# A nanobody interface on a Bacteroides GIY-YIG domain

The site on this GIY-YIG domain-containing protein from Bacteroides poses a mixed chemical problem. Its strands offer greasy side chains next to backbone groups that need hydrogen-bond partners, while nearby turns and a helix end add amides, carbonyls and charges. A binder must cover the nonpolar surface without leaving polar groups buried and unpaired. All structures and binding effects described here are computed, and none has been measured.

Target sequence: MQSPFILYGKSGKKYEFHSIYPISTLPNLKFQKDFGIIYVYLHIDSNDNIRLIYCGKDENPPKRFREHEENDKNIIGKSNFVAICHYLYLKEMENDEIDLIKGNPFEENIQHNS

Starting nanobody: QVQLVESGGGSVQAGGSLRLSCAASGVTSGIYAMGWFRQAPGKQREFVAAITTRGGTTYYADSVKGRFTITRDNAKNTMYLQMDSLKPEDTAVYYCNANANLGRLEIENYWGQGTQVTVSS

The two are predicted to dock like this:
Amino acid sequence: MQSPFILYGKSGKKYEFHSIYPISTLPNLKFQKDFGIIYVYLHIDSNDNIRLIYCGKDENPPKRFREHEENDKNIIGKSNFVAICHYLYLKEMENDEIDLIKGNPFEENIQHNS
Amino acid sequence: QVQLVESGGGSVQAGGSLRLSCAASGVTSGIYAMGWFRQAPGKQREFVAAITTRGGTTYYADSVKGRFTITRDNAKNTMYLQMDSLKPEDTAVYYCNANANLGRLEIENYWGQGTQVTVSS
């Protein structure tokens, strides 16, 4: 991928997502053991306008993708791509996910009180 | 640099109406969408509605569909949220948001200061 998907957190930190996949290809993705991910469900239209649908993290990918597919049709139905950023250190992943969610207008992050 | 200023908040009885406004100023040429989020005390911020600058496509949270209407006046760079049939559950601080494209897939977001909406039963 020549151009990453780029977001900024509430802190102003820049996040580059170099792995961007059509949502239909997610079942075919393979994930290395011992890495976590931050992922962004998004919708990119024909004019490259982007809706930010949901930001999450996964310590054991692709567990969360399977859960969303089964339980979160609102997220799946609104999205056409997923952007992924890999994390070696899970505490950093937790902090960065919070920073991204606080700084960006994700439409579906209202349901996560757990 | 984009500045967003909300107005139109206030107190109203259940069943009443309010209209929020959000005016964008500064370097607005990259803005491709604007929207509203809300946050009640002790709760996470939640999406309310959004509108694209080109085409005027609208999106709504399920909880407000049929009661809230988002519109945009492109000439004034101003977005409005008409809130009808208000319920106590709609009580929150409402934040305006704007999405700007800085280039290929590089997105920057701007937030307003918030305006309080209070709906008493």

Residues are numbered sequentially along each chain, not by an antibody scheme. In the starting model, the nanobody's CDR3 runs alongside target residues Phe5 to Tyr8, CDR1 and CDR2 meet Asn49 to Arg51, and the framework covers the region from Ile101 to Ile110. Each step makes substitutions in the nanobody and is compared with the baseline, the best design up to that point.

## CDR1 and the body of CDR3

Step 1, Tyr32Thr, gives a predicted loss. In CDR1, Tyr32 lies against target Asn49 and Ile50 and hydrogen-bonds to the Ile50 backbone, whereas threonine only grazes Asn49. The nanobody's Arg54 picks up contacts with target Asn47 and Asn49, but these apparently cannot make up for the reach and surface of the phenol ring.

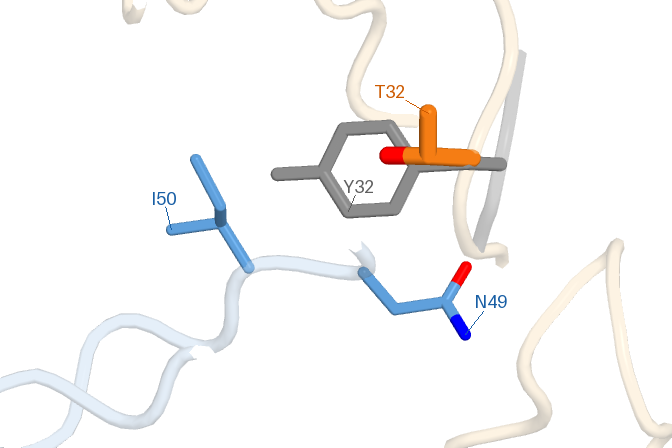
Tyr32Thr beside target Asn49 and Ile50, with the old side chain gray, the new one orange and target residues blue, as in all close-ups. These views use one predicted model apiece and draw its polar contacts as dashes; only those that persist from model to model count as bonds in the text.

In step 2, Asn97Asp + Asn99Tyr strongly reduces predicted binding. Both CDR3 asparagines adjoin target Pro105, Asn97 closely and Asn99 marginally, and the variant cannot be placed reliably on the target. A charge beside the nonpolar proline ring or crowding by tyrosine could be responsible, and this step does not separate them.

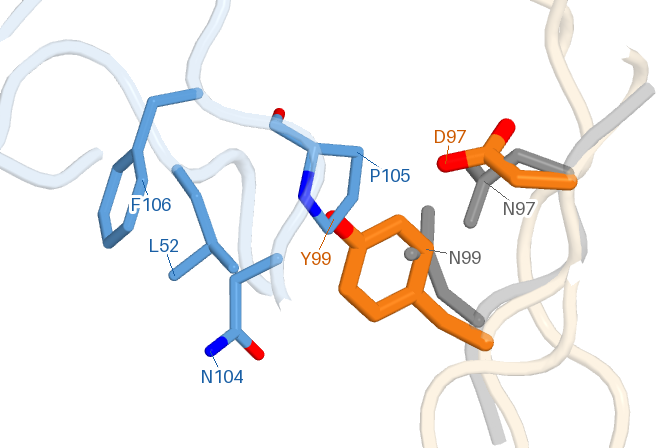
Asn97Asp + Asn99Tyr overlaid on the baseline pose, with target Leu52, Asn104, Pro105 and Phe106.

Step 3, Tyr32Asn, is predicted to be highly deleterious. No dependable complex emerges to replace the tyrosine's contacts with target Asn49 and Ile50. Asparagine can form hydrogen bonds but, like threonine, is short and lacks a ring, which suggests that polarity alone is insufficient here.

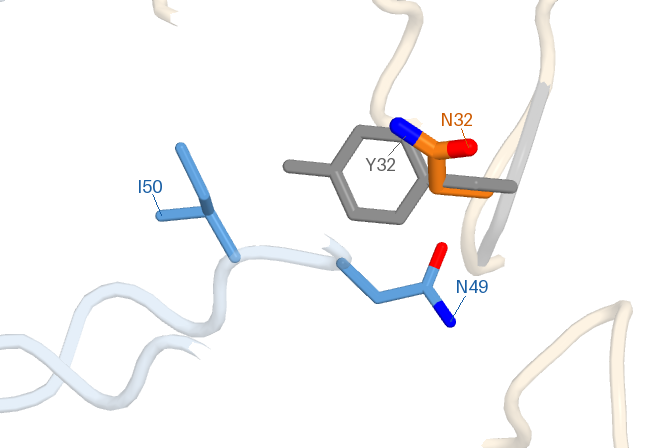
Tyr32Asn with target Asn49 and Ile50.

Leu105Asp + Ile107Leu, in step 4, underperforms badly in silico. In the baseline, both CDR3 residues pair their backbones with target Ile6, while Leu105 rests on Phe5 and Ile107 on Leu7 and Ile50. The variant has no well-defined binding mode. Aspartate is a poor partner for a phenyl ring, and both new residues favor strand geometry less than those they replace, so either could contribute.

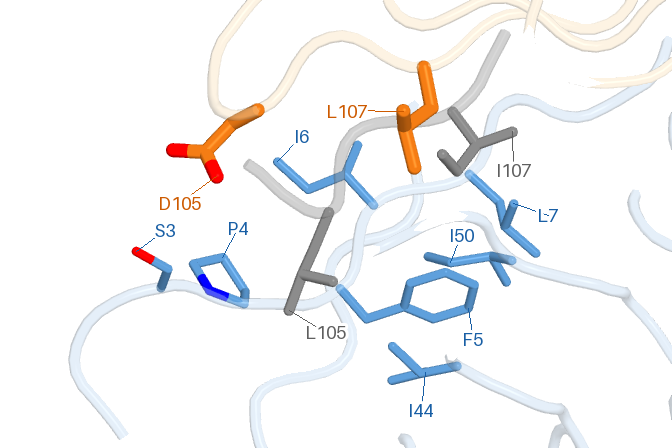
Leu105Asp + Ile107Leu overlaid on the baseline pose, with target Ser3 to Leu7, Ile44 and Ile50.

## The ends and tip of CDR3, with CDR2

With Asn109Ser in step 5, predicted binding is improved. Asn109, near the end of CDR3, hydrogen-bonds to target Asn104 and touches Pro105. Serine keeps the hydrogen bond but gives up the proline contact, while the nanobody's Asn99 now settles against Pro105. A smaller polar side chain may let this corner fit more closely, and the variant becomes the baseline.

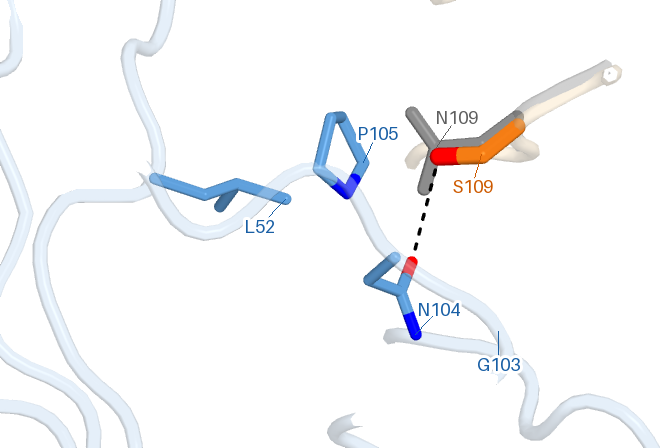
Asn109Ser with target Leu52, Gly103, Asn104 and Pro105.

Step 6 combines Tyr59Asp + Arg104Tyr and brings a large predicted loss. Tyr59 in CDR2 had leaned on target Arg51, and Arg104 in CDR3 had formed a salt bridge with target Asp48. The variant's placement is uncertain. It removes an aromatic surface and an ion pair together, so the loss cannot be assigned to either.

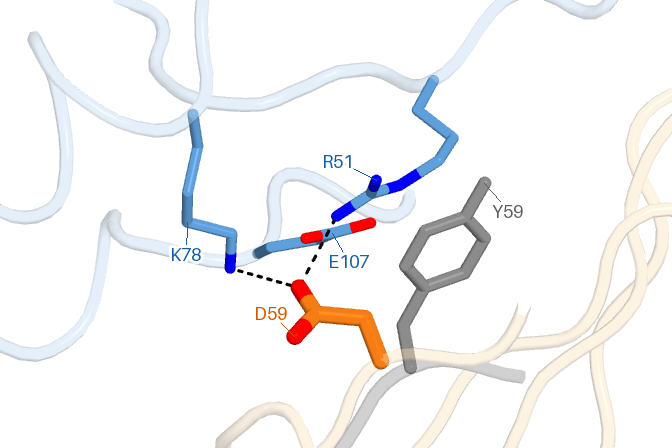
The Tyr59Asp substitution with target Arg51, Lys78 and Glu107.

Leu102Tyr, in step 7, is predicted to be deleterious. Leu102 in the CDR3 loop contacts target Tyr8, but the tyrosine finds no stable partner. Contacts appear elsewhere, from nanobody Arg54, Ile107 and Glu108 to target Asn47, Leu52 and Tyr8 respectively, without rescuing the design. The rigid ring may fit less well than leucine's branched chain.

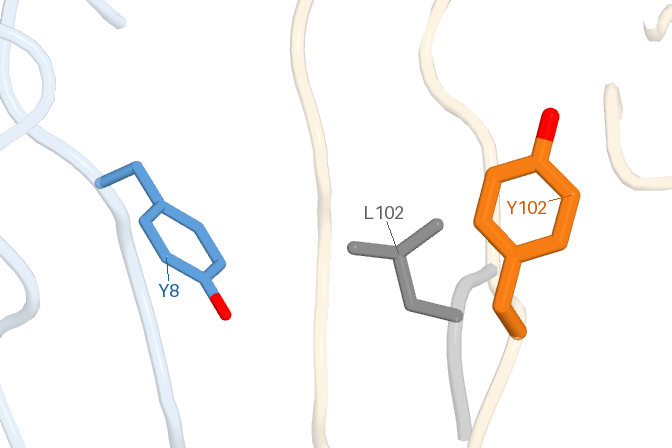
Leu102Tyr with target Tyr8.

In step 8, Leu102Phe underperforms in silico. Phenylalanine also fails to hold leucine's contact with target Tyr8. Since it has no hydroxyl, the shared result points to the bulk or shape of the aromatic ring more than to tyrosine's polarity.

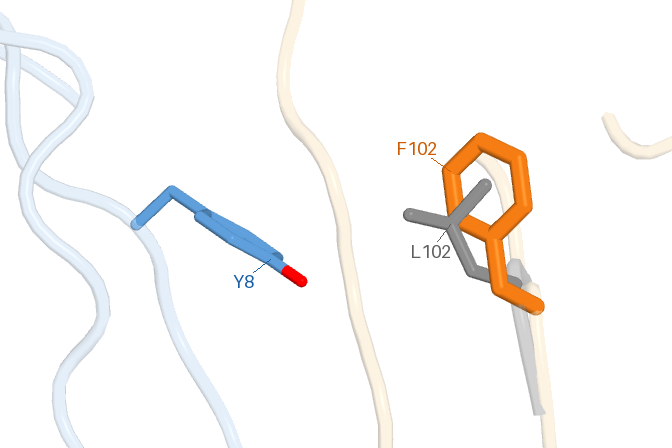
Leu102Phe with target Tyr8.

## CDR3 along the target's strand

Step 9, Asn99Arg + Glu106Met, sharply reduces predicted binding. In the baseline, Asn99 sits against target Pro105, while Glu106 lies across Ile6 and Tyr8 and hydrogen-bonds to the latter. The variant yields no trustworthy complex. Methionine cannot reproduce a carboxylate's hydrogen bonding, and arginine brings length and charge near target Arg51, but their effects are not resolved.

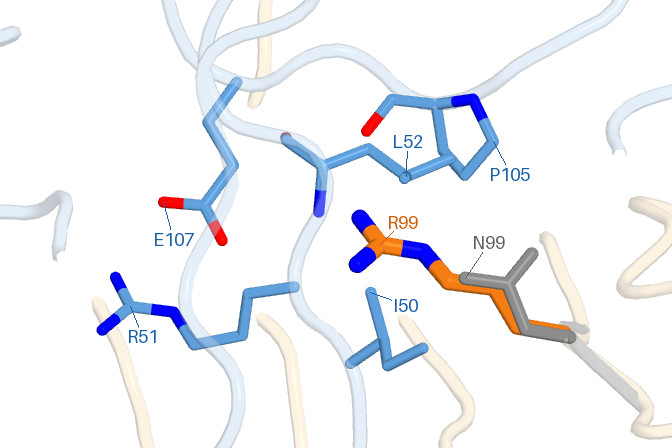
The Asn99Arg substitution overlaid on the baseline pose, with target Ile50, Arg51, Leu52, Pro105 and Glu107.

A large predicted loss follows Arg104Phe in step 10. Arginine both contacts target Asp48 and pairs with its charge. Phenylalanine offers bulk without that charge, and the model no longer settles on a binding mode. Losing the arginine is thus damaging by itself and could account for step 6, which leaves the effect of Tyr59Asp unknown.

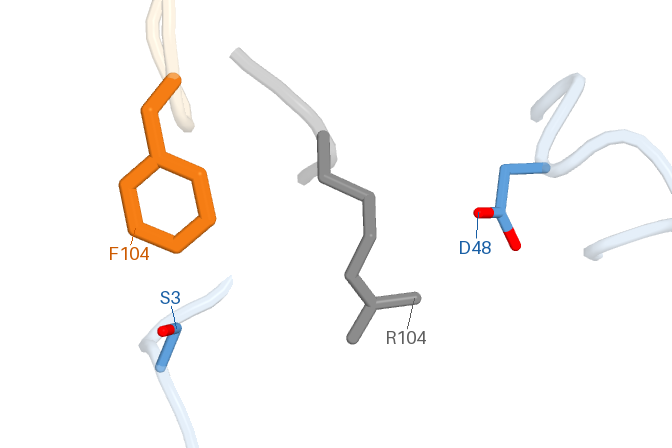
Arg104Phe overlaid on the baseline pose, with target Ser3 and Asp48.

Step 11, Glu106Asp, is predicted to be severely deleterious. The charge is retained, yet the model cannot dock the variant with confidence. Glutamate's extra methylene probably helps it cover target Ile6 and reach Tyr8, and aspartate is also less suited to an extended strand. The position appears to need length as well as a hydrogen-bond acceptor.

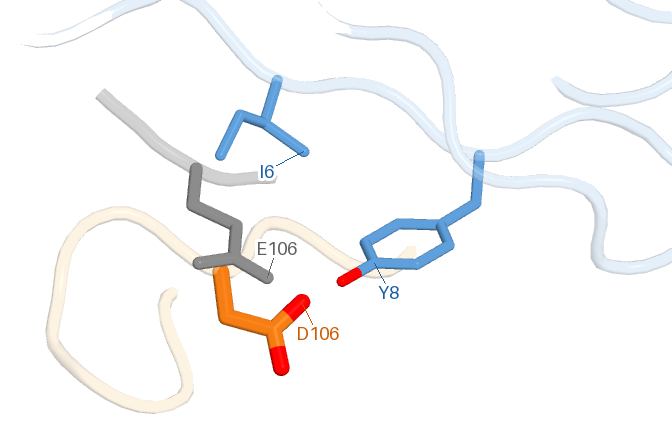
Glu106Asp overlaid on the baseline pose, with target Ile6 and Tyr8.

## CDR2 and the CDR3 loop

Tyr59Trp + Leu102Pro, in step 12, produces a predicted gain. Trp59 keeps the tyrosine's contact with target Arg51 and extends to Glu107, with which it forms a hydrogen bond. An indole suits this spot, offering a broad face to arginine and an NH donor to glutamate. Pro102 has no lasting target contact, although it may stiffen the loop.

Nanobody Ile107 also gains target Leu52, and Glu108 gains Tyr8. The same contacts arose in step 7 alongside a predicted loss, so they are unlikely to explain the result alone. Neither substitution is tested separately, and both pass into the new baseline.

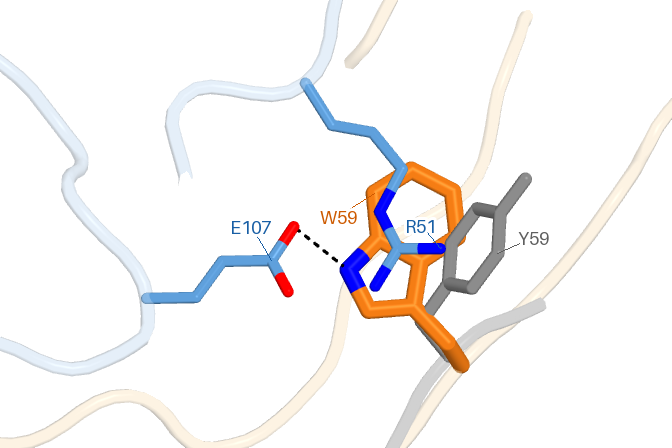
The Tyr59Trp substitution with target Arg51 and Glu107.

In step 13, Asn97Asp leaves predicted binding greatly reduced. Asn97 lies against target Pro105, and with aspartate there the complex is poorly defined. The two side chains are nearly the same size, so the likely cause is the cost of burying a charge or the loss of the amide donor. This substitution could also suffice to explain step 2.

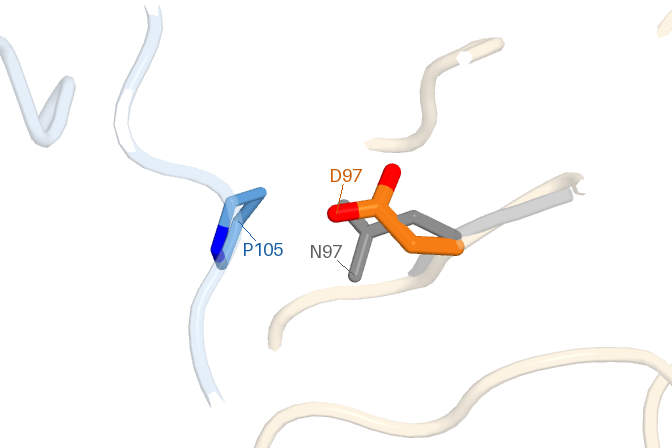
Asn97Asp overlaid on the baseline pose, with target Pro105.

## The hydrophobic patch and its polar rim

Step 14, Ile107Ser, underperforms by a wide margin in silico. Ile107 now nestles among target Phe5, Leu7, Ile50 and Leu52 while its backbone pairs with Ile6. Serine could in principle keep the backbone pairing, but no credible pose results. Its small polar side chain would presumably leave this nonpolar patch unfilled.

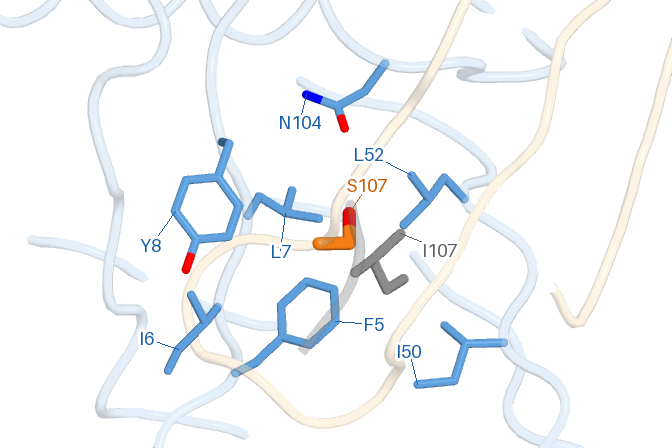
Ile107Ser overlaid on the baseline pose, with target Phe5 to Tyr8, Ile50, Leu52 and Asn104.

Tyr32Arg + Thr52Ser, in step 15, carries a large predicted loss. Tyr32 had retained its contacts with target Asn49 and Ile50, whereas Thr52 in CDR2 only brushed Asn49. The variant cannot be positioned reliably. Arginine has reach but no aromatic ring, and steps 1 and 3 make it the likelier cause, although a contribution from Thr52Ser is not excluded.

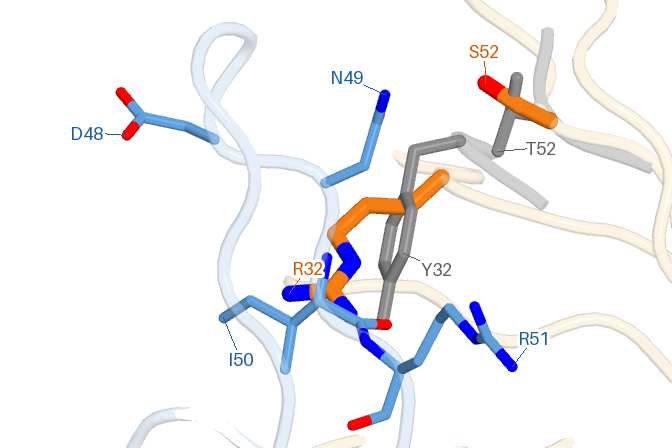
Tyr32Arg + Thr52Ser overlaid on the baseline pose, with target Asp48, Asn49, Ile50 and Arg51.

For Arg104Ser in step 16, predicted binding is heavily reduced. Serine cannot form the salt bridge to target Asp48, and the binding mode becomes uncertain. A small polar residue fares as poorly as the aromatic ones, which implicates the missing long, positively charged side chain.

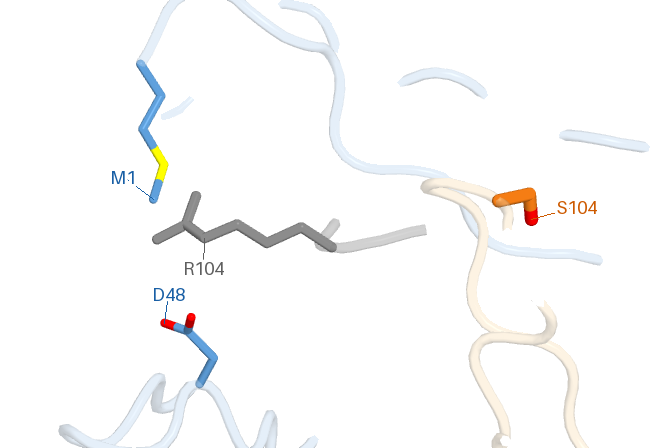
Arg104Ser overlaid on the baseline pose, with target Met1 and Asp48.

Step 17, Ser109His, is predicted to be strongly deleterious. Ser109 hydrogen-bonds to target Asn104, and although histidine can make such bonds, the variant gives no convincing complex. Serine ranks above both asparagine and histidine, consistent with limited room at this position.

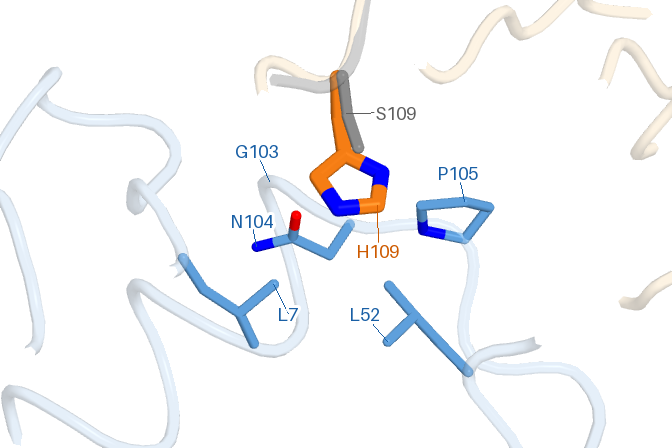
Ser109His overlaid on the baseline pose, with target Leu7, Leu52, Gly103, Asn104 and Pro105.

## The resulting interface

The best design is that of step 12, carrying Tyr59Trp + Leu102Pro + Asn109Ser. It shows a large predicted gain over the starting nanobody, and its interface is modelled with confidence.

Final nanobody: QVQLVESGGGSVQAGGSLRLSCAASGVTSGIYAMGWFRQAPGKQREFVAAITTRGGTTWYADSVKGRFTITRDNAKNTMYLQMDSLKPEDTAVYYCNANANPGRLEIESYWGQGTQVTVSS

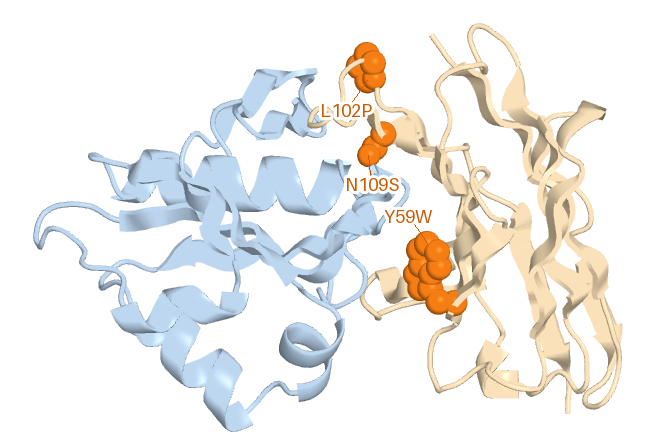
The whole final complex, with the target pale blue, the nanobody pale orange and the side chains that differ from the start as orange spheres.

The predictions favor a CDR3 that pairs with the backbone of target Ile6 through nanobody positions 105 and 107. Leu105 covers target Phe5, and a branched hydrophobic residue at 107 fills the patch formed by Phe5, Leu7, Ile50 and Leu52. Between them, position 106 favors the full length of glutamate for reaching Tyr8.

Around this core, the models prefer arginine at nanobody position 104 opposite target Asp48, tyrosine at 32 against Asn49 and Ile50, a neutral amide at 97 beside Pro105, and a small hydroxyl residue at 109 facing Asn104. Tryptophan at 59, spanning target Arg51 and Glu107, is favored together with proline at 102. Framework residues Phe37, Arg45, Phe47 and Trp111 hold the target's Ile101 to Glu107 segment in the model, but their tolerance of substitution is untested.

The changes to avoid, according to the predictions, are replacing the ring at 32 with a short side chain, adding negative charge at 97, placing tyrosine or phenylalanine at 102, removing the positive charge at 104, shortening the acid at 106, making 107 small and polar, and adding bulk at 109.